Designing a nanobody against a Vibrionaceae lipoprotein

How does a binder hold a surface crowded with negative charge? This site on a Vibrionaceae lipoprotein sets acidic helices beside a short hydrophobic strand, so a nanobody must contend with both water-loving carboxylates and greasy side chains.

Target sequence: MLKRFALILSLTSSLTFACGLHQDTGFSLVTEPGSLEVFGNVITARQDDEFNNLNKPDHFRLFAIKAALAKPHPSKIEFNLFEAIKGHYSQVKLEKGVDVSGRDTLPTEEDLLLITELDVFDALATGTISWDHATLNGLVIINGPQDKREQLEDWLSDIFEG

Starting nanobody: DVQLVESGGGLVQPGGSLRLSCAYSGSNYRIKTMDWYRQAPGKERELVAGIGVLRTFYADSTNYADSVKGRFTISRDSAKNTVYLQMNSLKPEDTAVYYCNAKARRKGSDYNYWGQGTQVTVSS

A model of the two together, with the target as the first chain:
């Protein structure tokens, strides 16, 4: 359903595309390259109750995420988070422990961007799903310069082995 | 271990085309990049083209040596565990042994794997 539009959107780096369902459309859908696939895949995974965290408030999800990211690792790198369904950007800073805070500005092509949702990220942090599961099922995408994407992948794949 | 097998080399006239293939096996590793290198007699091995193949990349990231841009195209078929190098408008200076390389990660460490090479000869 979203296949062709997602590919086209990867070529229009500065445009937002409003994509709606039937009569109940999302009038201000914010997208990034690959985010529409993540959007659809996360909805499917939620319908199948894959994350076991439906009733967990976001501040508890963030607590688990920060705890997992706080563990020492040689490949740590600061990144941005884009919540593909919510349309929300956050910055992940590492200067004084792990800090996750909102970002109101759009990222550029030079920004390292993890595209997912907080329930997916929490499920990774708690070991409910593995990195291999999340990547095989299109629940996470990473955008940015190739060397930075590889470094973030090294970090996250190592800590989220399952 | 990751094993790499190149094929598709041969003798071709200038202006001709060849398609090299690199089949990889040993899927216990997370492959990060696949590269083609070449080595002409008396020269050092040089990068020709590379492709980033991690599943989290929305689109594959490719790079090329200046000497081959516009003539060579790297691509992959993940279903067949194969990377391709399409070589068009071949010149005598493209004559070399072409090697496939994989950078892979397992248990927190990076590894490089090399194929045995395939000969490409461009001569009239």
């Amino acid at each position: 359903m979203l296949k062709r539009f997602a590919l086209i959107l990867s070529l229009t780096s500065s445009l937002t595309f409003a994509c709606g369902l039937h009569q109940d459309t999302g009038f201000s859908l914010v997208t990034e390259p690959g985010s529409l696939e993540v959007f659809g895949n996360v909805i499917t995974a939620r319908q199948d109750d894959e994350f076991n965290n439906l009733n967990k408030p976001d501040h508890f999800r963030l607590f688990a995420i920060k705890a997992a990211l706080a563990k020492p690792h040689p490949s740590k790198i600061e990144f941005n988070l884009f919540e593909a369904i919510k349309g929300h950007y956050s910055q992940v800073k590492l200067e004084k422990g792990v800090d996750v805070s909102g970002r109101d500005t759009l990222p550029t092509e030079e920004d390292l961007l993890l595209i997912t949702e907080l329930d997916v990220f929490d499920a990774l942090a708690t070991g409910t799903i593995s990195w291999d599961h999340a990547t095989l099922n299109g629940l996470v995408i990473i955008n940015g310069p190739q060397d930075k994407r590889e470094q973030l992948e090294d970090w996250l794949s190592d800590i989220f082995e399952g | 271990d990751v094993q790499l097998v190149e094929s598709g080399g041969g003798l071709v006239q200038p202006g001709g085309s060849l398609r090299l293939s690199c089949a990889y096996s040993g899927s216990n590793y997370r492959i990060k990049t696949m590269d083609w290198y070449r080595q002409a007699p008396g020269k050092e091995r040089e990068l020709v083209a590379g492709i980033g193949v991690l599943r989290t990349f929305y689109a594959d990231s490719t790079n090329y040596a200046d000497s081959v841009k516009g003539r060579f195209t790297i691509s992959r078929d993940s279903a067949k565990n194969t990377v391709y190098l399409q070589m068009n408008s071949l010149k005598p200076e493209d004559t070399a042994v072409y090697y496939c390389n994989a950078k892979a990660r397992r248990k927190g460490s990076d590894y490089n794997y090399w194929g045995q090479g395939t000969q490409v000869t461009v001569s009239s």

Residues are numbered sequentially along each chain, not by an antibody scheme, and belong to the binder unless marked as the target's. All structures, and the effect of every edit, come from computer prediction rather than measurement.

At the start, R30 and K32 in CDR1 and K103 and R105 in CDR3 face an acidic helix, while CDR2 reaches the strand. Each trial edits the parent, the best design so far, which is replaced only when a variant ranks higher.

1. What do L54S, T56Y and F57S do in CDR2? Prediction: the design ranks lower. Y56 keeps threonine's backbone hydrogen bond to target I142 but loses its hydrogen bond to target E153 and its packing against target W131, T135 and I141. The serines give up packing along the helix, apparently more than a new hydrogen bond from S57 to target R149 repays.

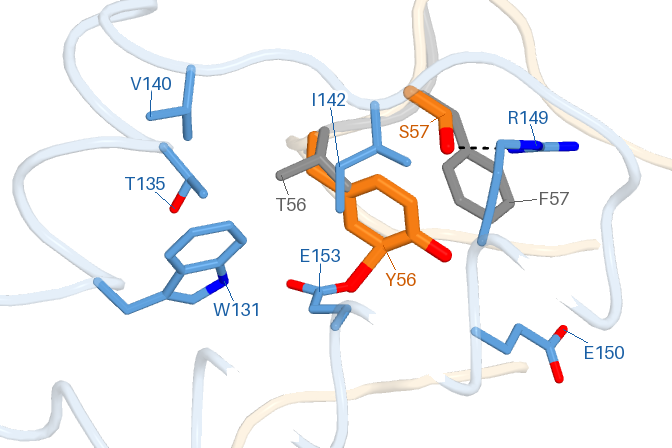
T56Y and F57S, old side chains gray and new ones orange, with target residues including I142, R149 and E153 in blue. Only one of the repeated predictions is pictured each time, with dashes for its possible hydrogen bonds; the discussion ignores those that don't recur across predictions.

2. How do F57W and A59V fare? Prediction: they are beneficial, and both carry forward. The broader ring at 57 still lies against target Q146 and R149 and now reaches target E150. Where A59 only grazed target R149, V59 hydrogen-bonds to it through the backbone. Either edit could account for the gain.

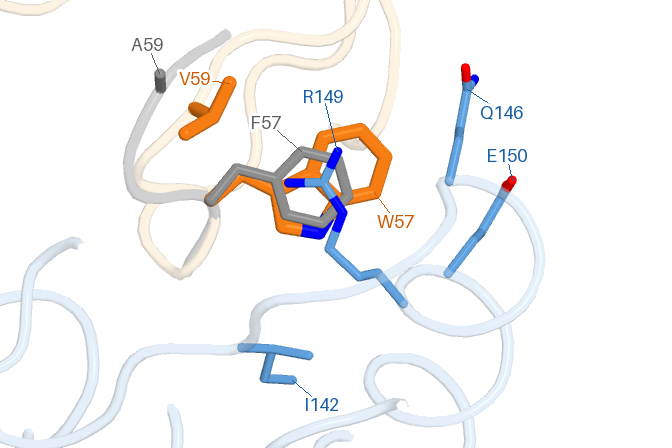
F57W and A59V beside target Q146, R149 and E150.

3. What follows from W57F with G108E in CDR3? Prediction: the design ranks higher and becomes the parent. The ring at 57 loses target E150, T56 loses target W131, and E108 rests against target D158, which glycine hardly reached. Neighbouring carboxylates should repel, so these contacts do not explain the improvement.

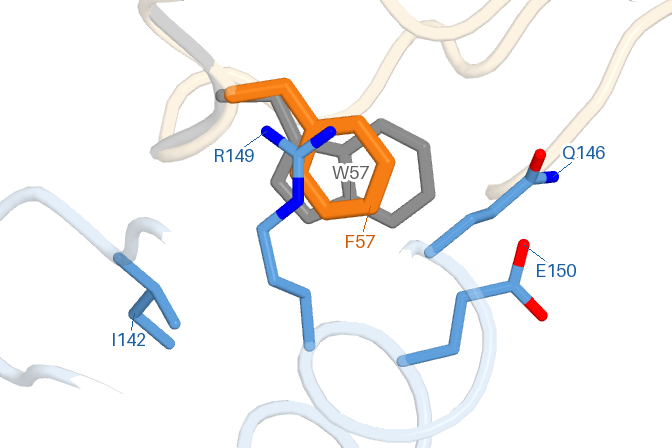
W57F beside target Q146, R149 and E150.

4. What if CDR1 takes R30V and K32H? Prediction: the pair is strongly deleterious, leaving no reliably placed complex. In the parent, R30 forms salt bridges with target D132 and E153, and K32 with target D154. Valine is uncharged and histidine mostly so, making lost charge pairing a likely cause.

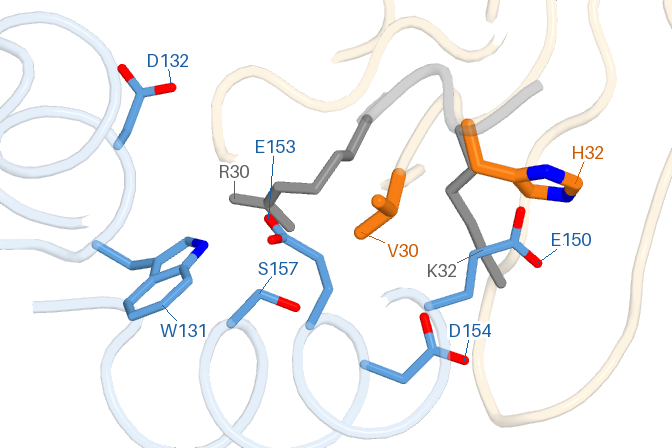
R30V and K32H near target D132, E153 and D154.

5. Where do R55I, F57Y and V59Q place the design? Prediction: far below the parent. I55 still touches target T135 and L136 but lacks arginine's hydrogen bond to the former. Y57 loses target Q146, Q59 loses the backbone bond to target R149, and T56 and Y58 leave target I141, suggesting that the whole loop sits less snugly.

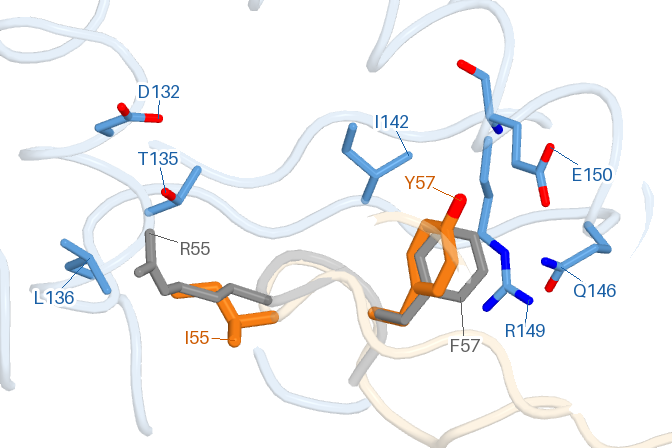
F57Y and R55I with target T135, L136, Q146 and R149.

6. What happens when F57I and Y58E replace adjacent aromatics? Prediction: the variant ranks much lower. Unlike phenylalanine, I57 scarcely reaches target R149. E58 stays against target P33 and G34 but loses tyrosine's contact with target I141 and hydrogen bond to target E37. An acid probably suits neither of those partners.

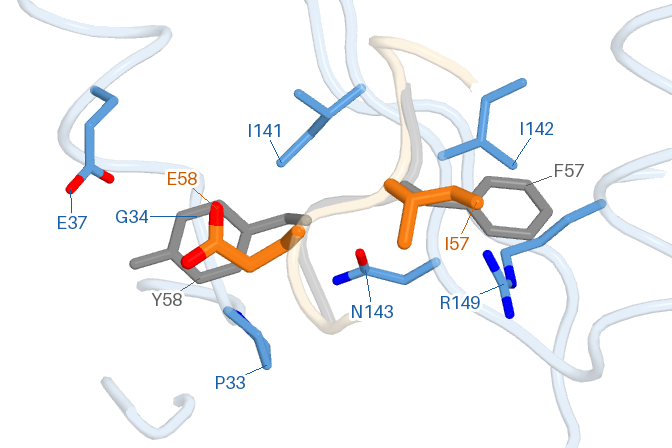
Y58E and F57I with target P33, E37, I141 and R149.

7. How does T56A combine with E108G? Prediction: the combination is deleterious. A56 retains the backbone bond to target I142, but has no hydroxyl for target E153 and no longer touches target T135 or I141. G108 largely lets go of target D158. F57 finds new packing while leaving target Q146, seemingly without making up the difference.

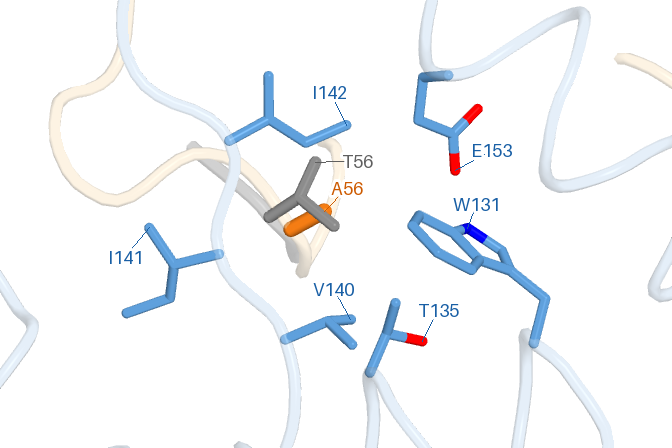
T56A among target T135, I141, I142 and E153.

8. What comes of F57Y with R105S? Prediction: the ranking drops steeply, and the nanobody's placement becomes uncertain. Serine cannot reproduce the salt bridges from R105 to target D154 and D158, while tyrosine adds a hydroxyl to the ring that lay against target Q146 and R149. Either could be responsible.

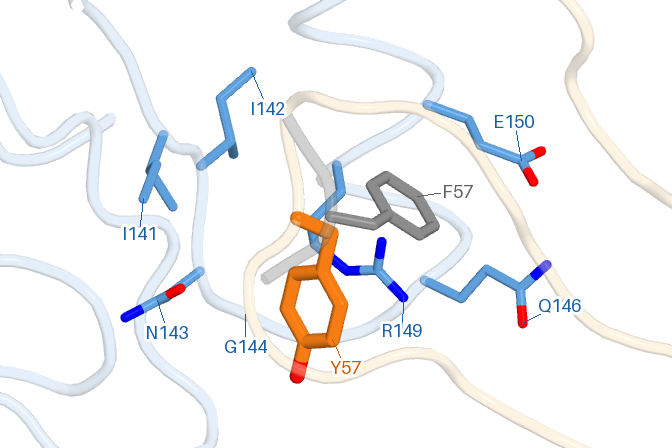
F57Y near target I142, Q146 and R149.

9. What about R55F and D110V? Prediction: they are highly deleterious, and no dependable arrangement emerges. Removing the charge of D110 near target D154 might ease repulsion, but phenylalanine cannot supply the hydrogen bond from R55 to target T135. With no trustworthy new contacts, the cause stays open.

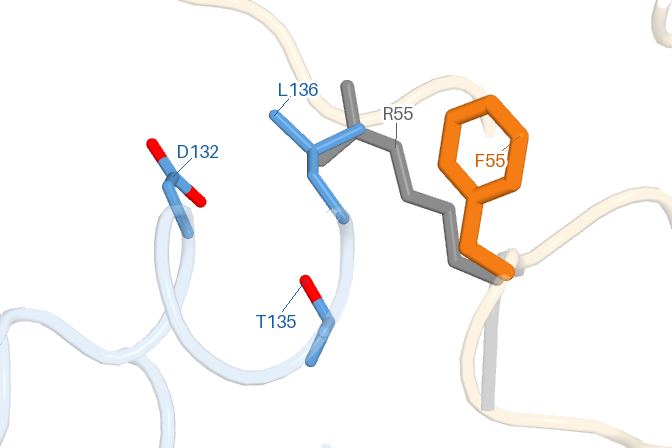
R55F beside target D132, T135 and L136.

10. Which way do L54T and E108G move the ranking? Prediction: lower. Position 54 exchanges packing against target E153 for a hydrogen bond, G108 only brushes target D158, and T56 and Y58 lose target I141. Both trials containing E108G rank lower, which hints at a role for the glutamate without isolating it.

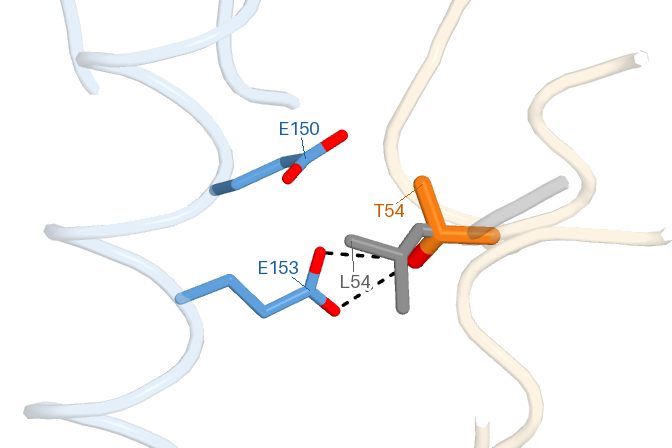
L54T beside target E150 and E153.

11. What if L54W adds a ring while F57V removes one? Prediction: the design ranks far lower. W54 extends leucine's contact with target E153 to target Q146 and E150, but V57 hardly meets target R149. V59 loses its bond to that arginine and Y58 leaves target I141, so the ring at 57 may brace its neighbours.

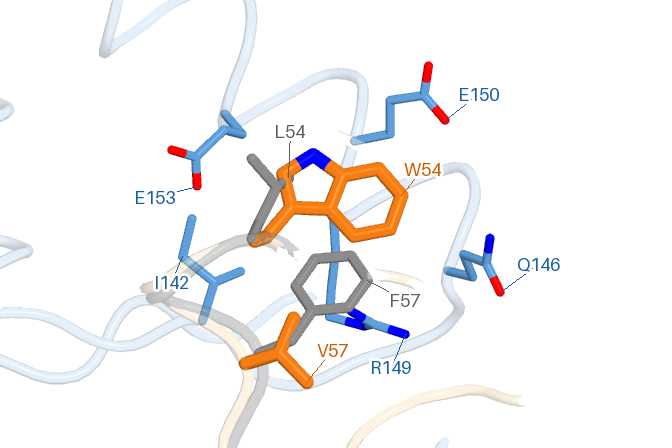
L54W and F57V with target Q146, R149, E150 and E153.

12. How does F57V fare alongside L54I? Prediction: this pair is also strongly deleterious. I54 adds contact with target E150, and V57 touches target R149 but not Q146. The same V59 and Y58 contacts disappear, pointing toward the shared F57V, though it is never tested alone.

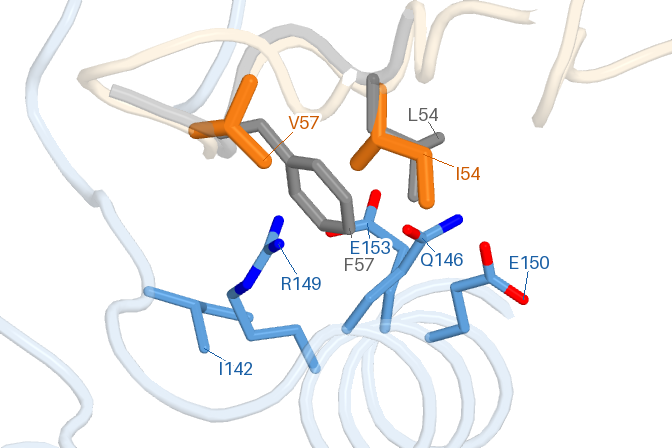
F57V and L54I with target Q146, R149, E150 and E153.

13. What is the effect of T33S, T56I and D110T? Prediction: a much lower ranking. I56 keeps the backbone bond and adds packing against target W131 and V140, but loses the hydrogen bond to target E153. Neither S33 nor T110 holds a lasting contact, ending a faint touch and a like-charge pairing respectively. Extra hydrophobic bulk may be a poor substitute for threonine's hydroxyl.

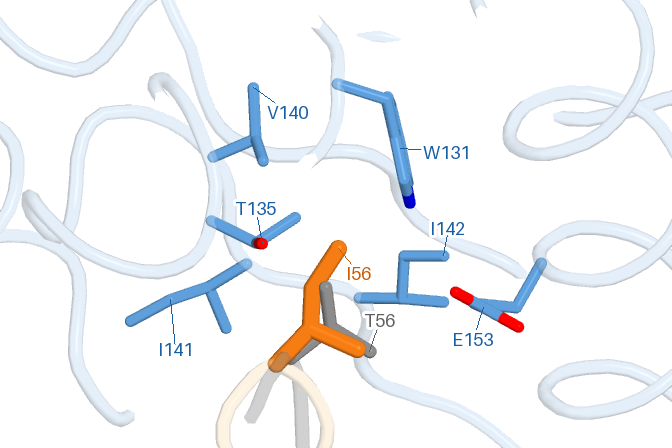
T56I among target W131, V140, I142 and E153.

14. What do M34I, G52S and K107R bring, one in each CDR? Prediction: the set is beneficial and is carried forward. None of these positions steadily contacts the target before or after, although F57 shifts from target Q146 to E150. An effect on loop shape is possible, but the contacts leave the gain unexplained.

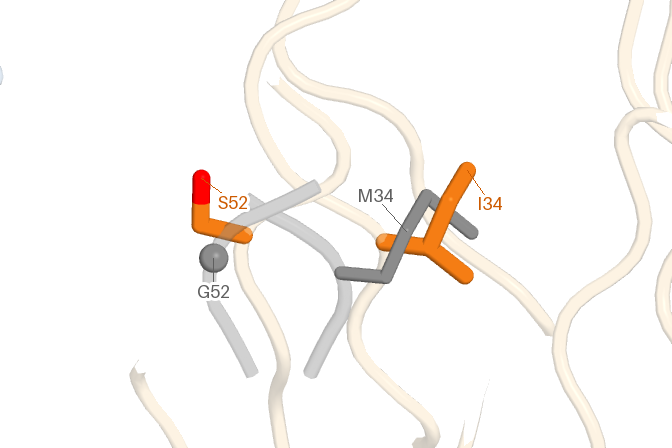
G52S and M34I, with no target residue near enough to draw.

15. How do L54F and R55M compare with this parent? Prediction: they rank lower. F54 keeps target E153 and gains target E150, which F57 loses, so the rings may compete for space. M55 keeps target T135 but gives up target L136, along with a positive charge that plausibly suits this acidic surface.

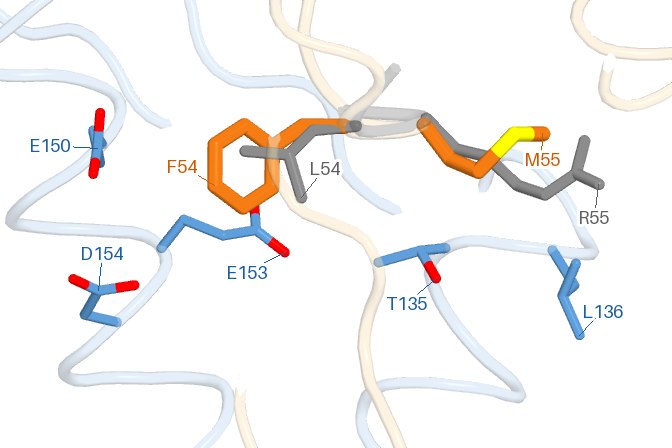
L54F and R55M with target T135, L136, E150 and E153.

16. What results from R30H, T56W and R105N? Prediction: the edits are severely deleterious, with no credible placement on the target. They remove arginines that bridged to target D132, E153, D154 and D158, and put a bulky ring where threonine fitted between strand and helices. Lost attraction and crowding could both contribute.

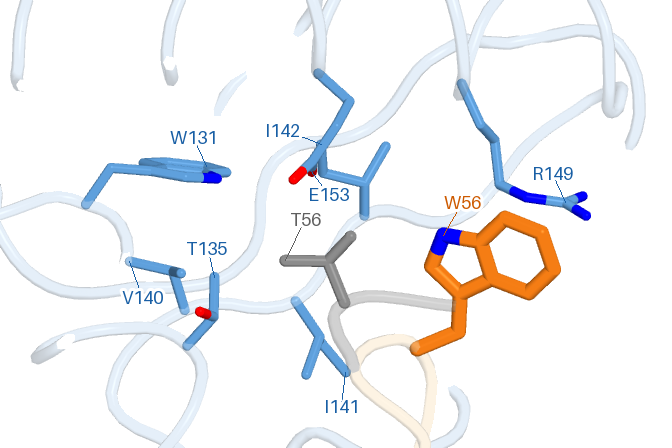
T56W among target W131, T135, I142 and E153.

The best design comes from trial 14. It carries M34I, G52S, A59V, K107R and G108E, ranks far higher than the start, and has a confidently predicted interface.

Final nanobody: DVQLVESGGGLVQPGGSLRLSCAYSGSNYRIKTIDWYRQAPGKERELVAGISVLRTFYVDSTNYADSVKGRFTISRDSAKNTVYLQMNSLKPEDTAVYYCNAKARRRESDYNYWGQGTQVTVSS

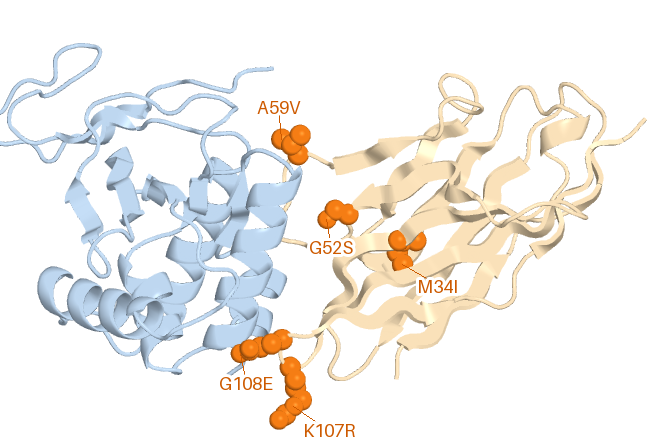
The final complex, with the target pale blue, the binder pale orange and side chains that differ from the start as orange spheres.

What does this target want? The predictions favor positive side chains facing its acids: R30 for target D132 and E153, K32 and K103 around target E150, and R105 for target D154 and D158. In CDR2 they favor a small hydroxyl-bearing residue, T56, whose backbone pairs with target I142 while its side chain meets target E153. Around it they favor leucine at 54, a long arginine at 55, phenylalanine at 57 against target R149, tyrosine at 58 over target P33 and I141, and valine at 59 with its backbone bond to target R149.

Because every trial combines edits, these preferences remain inferences. With that caution, the predictions argue against neutralizing the basic residues, replacing T56 with a nonpolar or bulky side chain, or trading the CDR2 aromatics for smaller or acidic ones.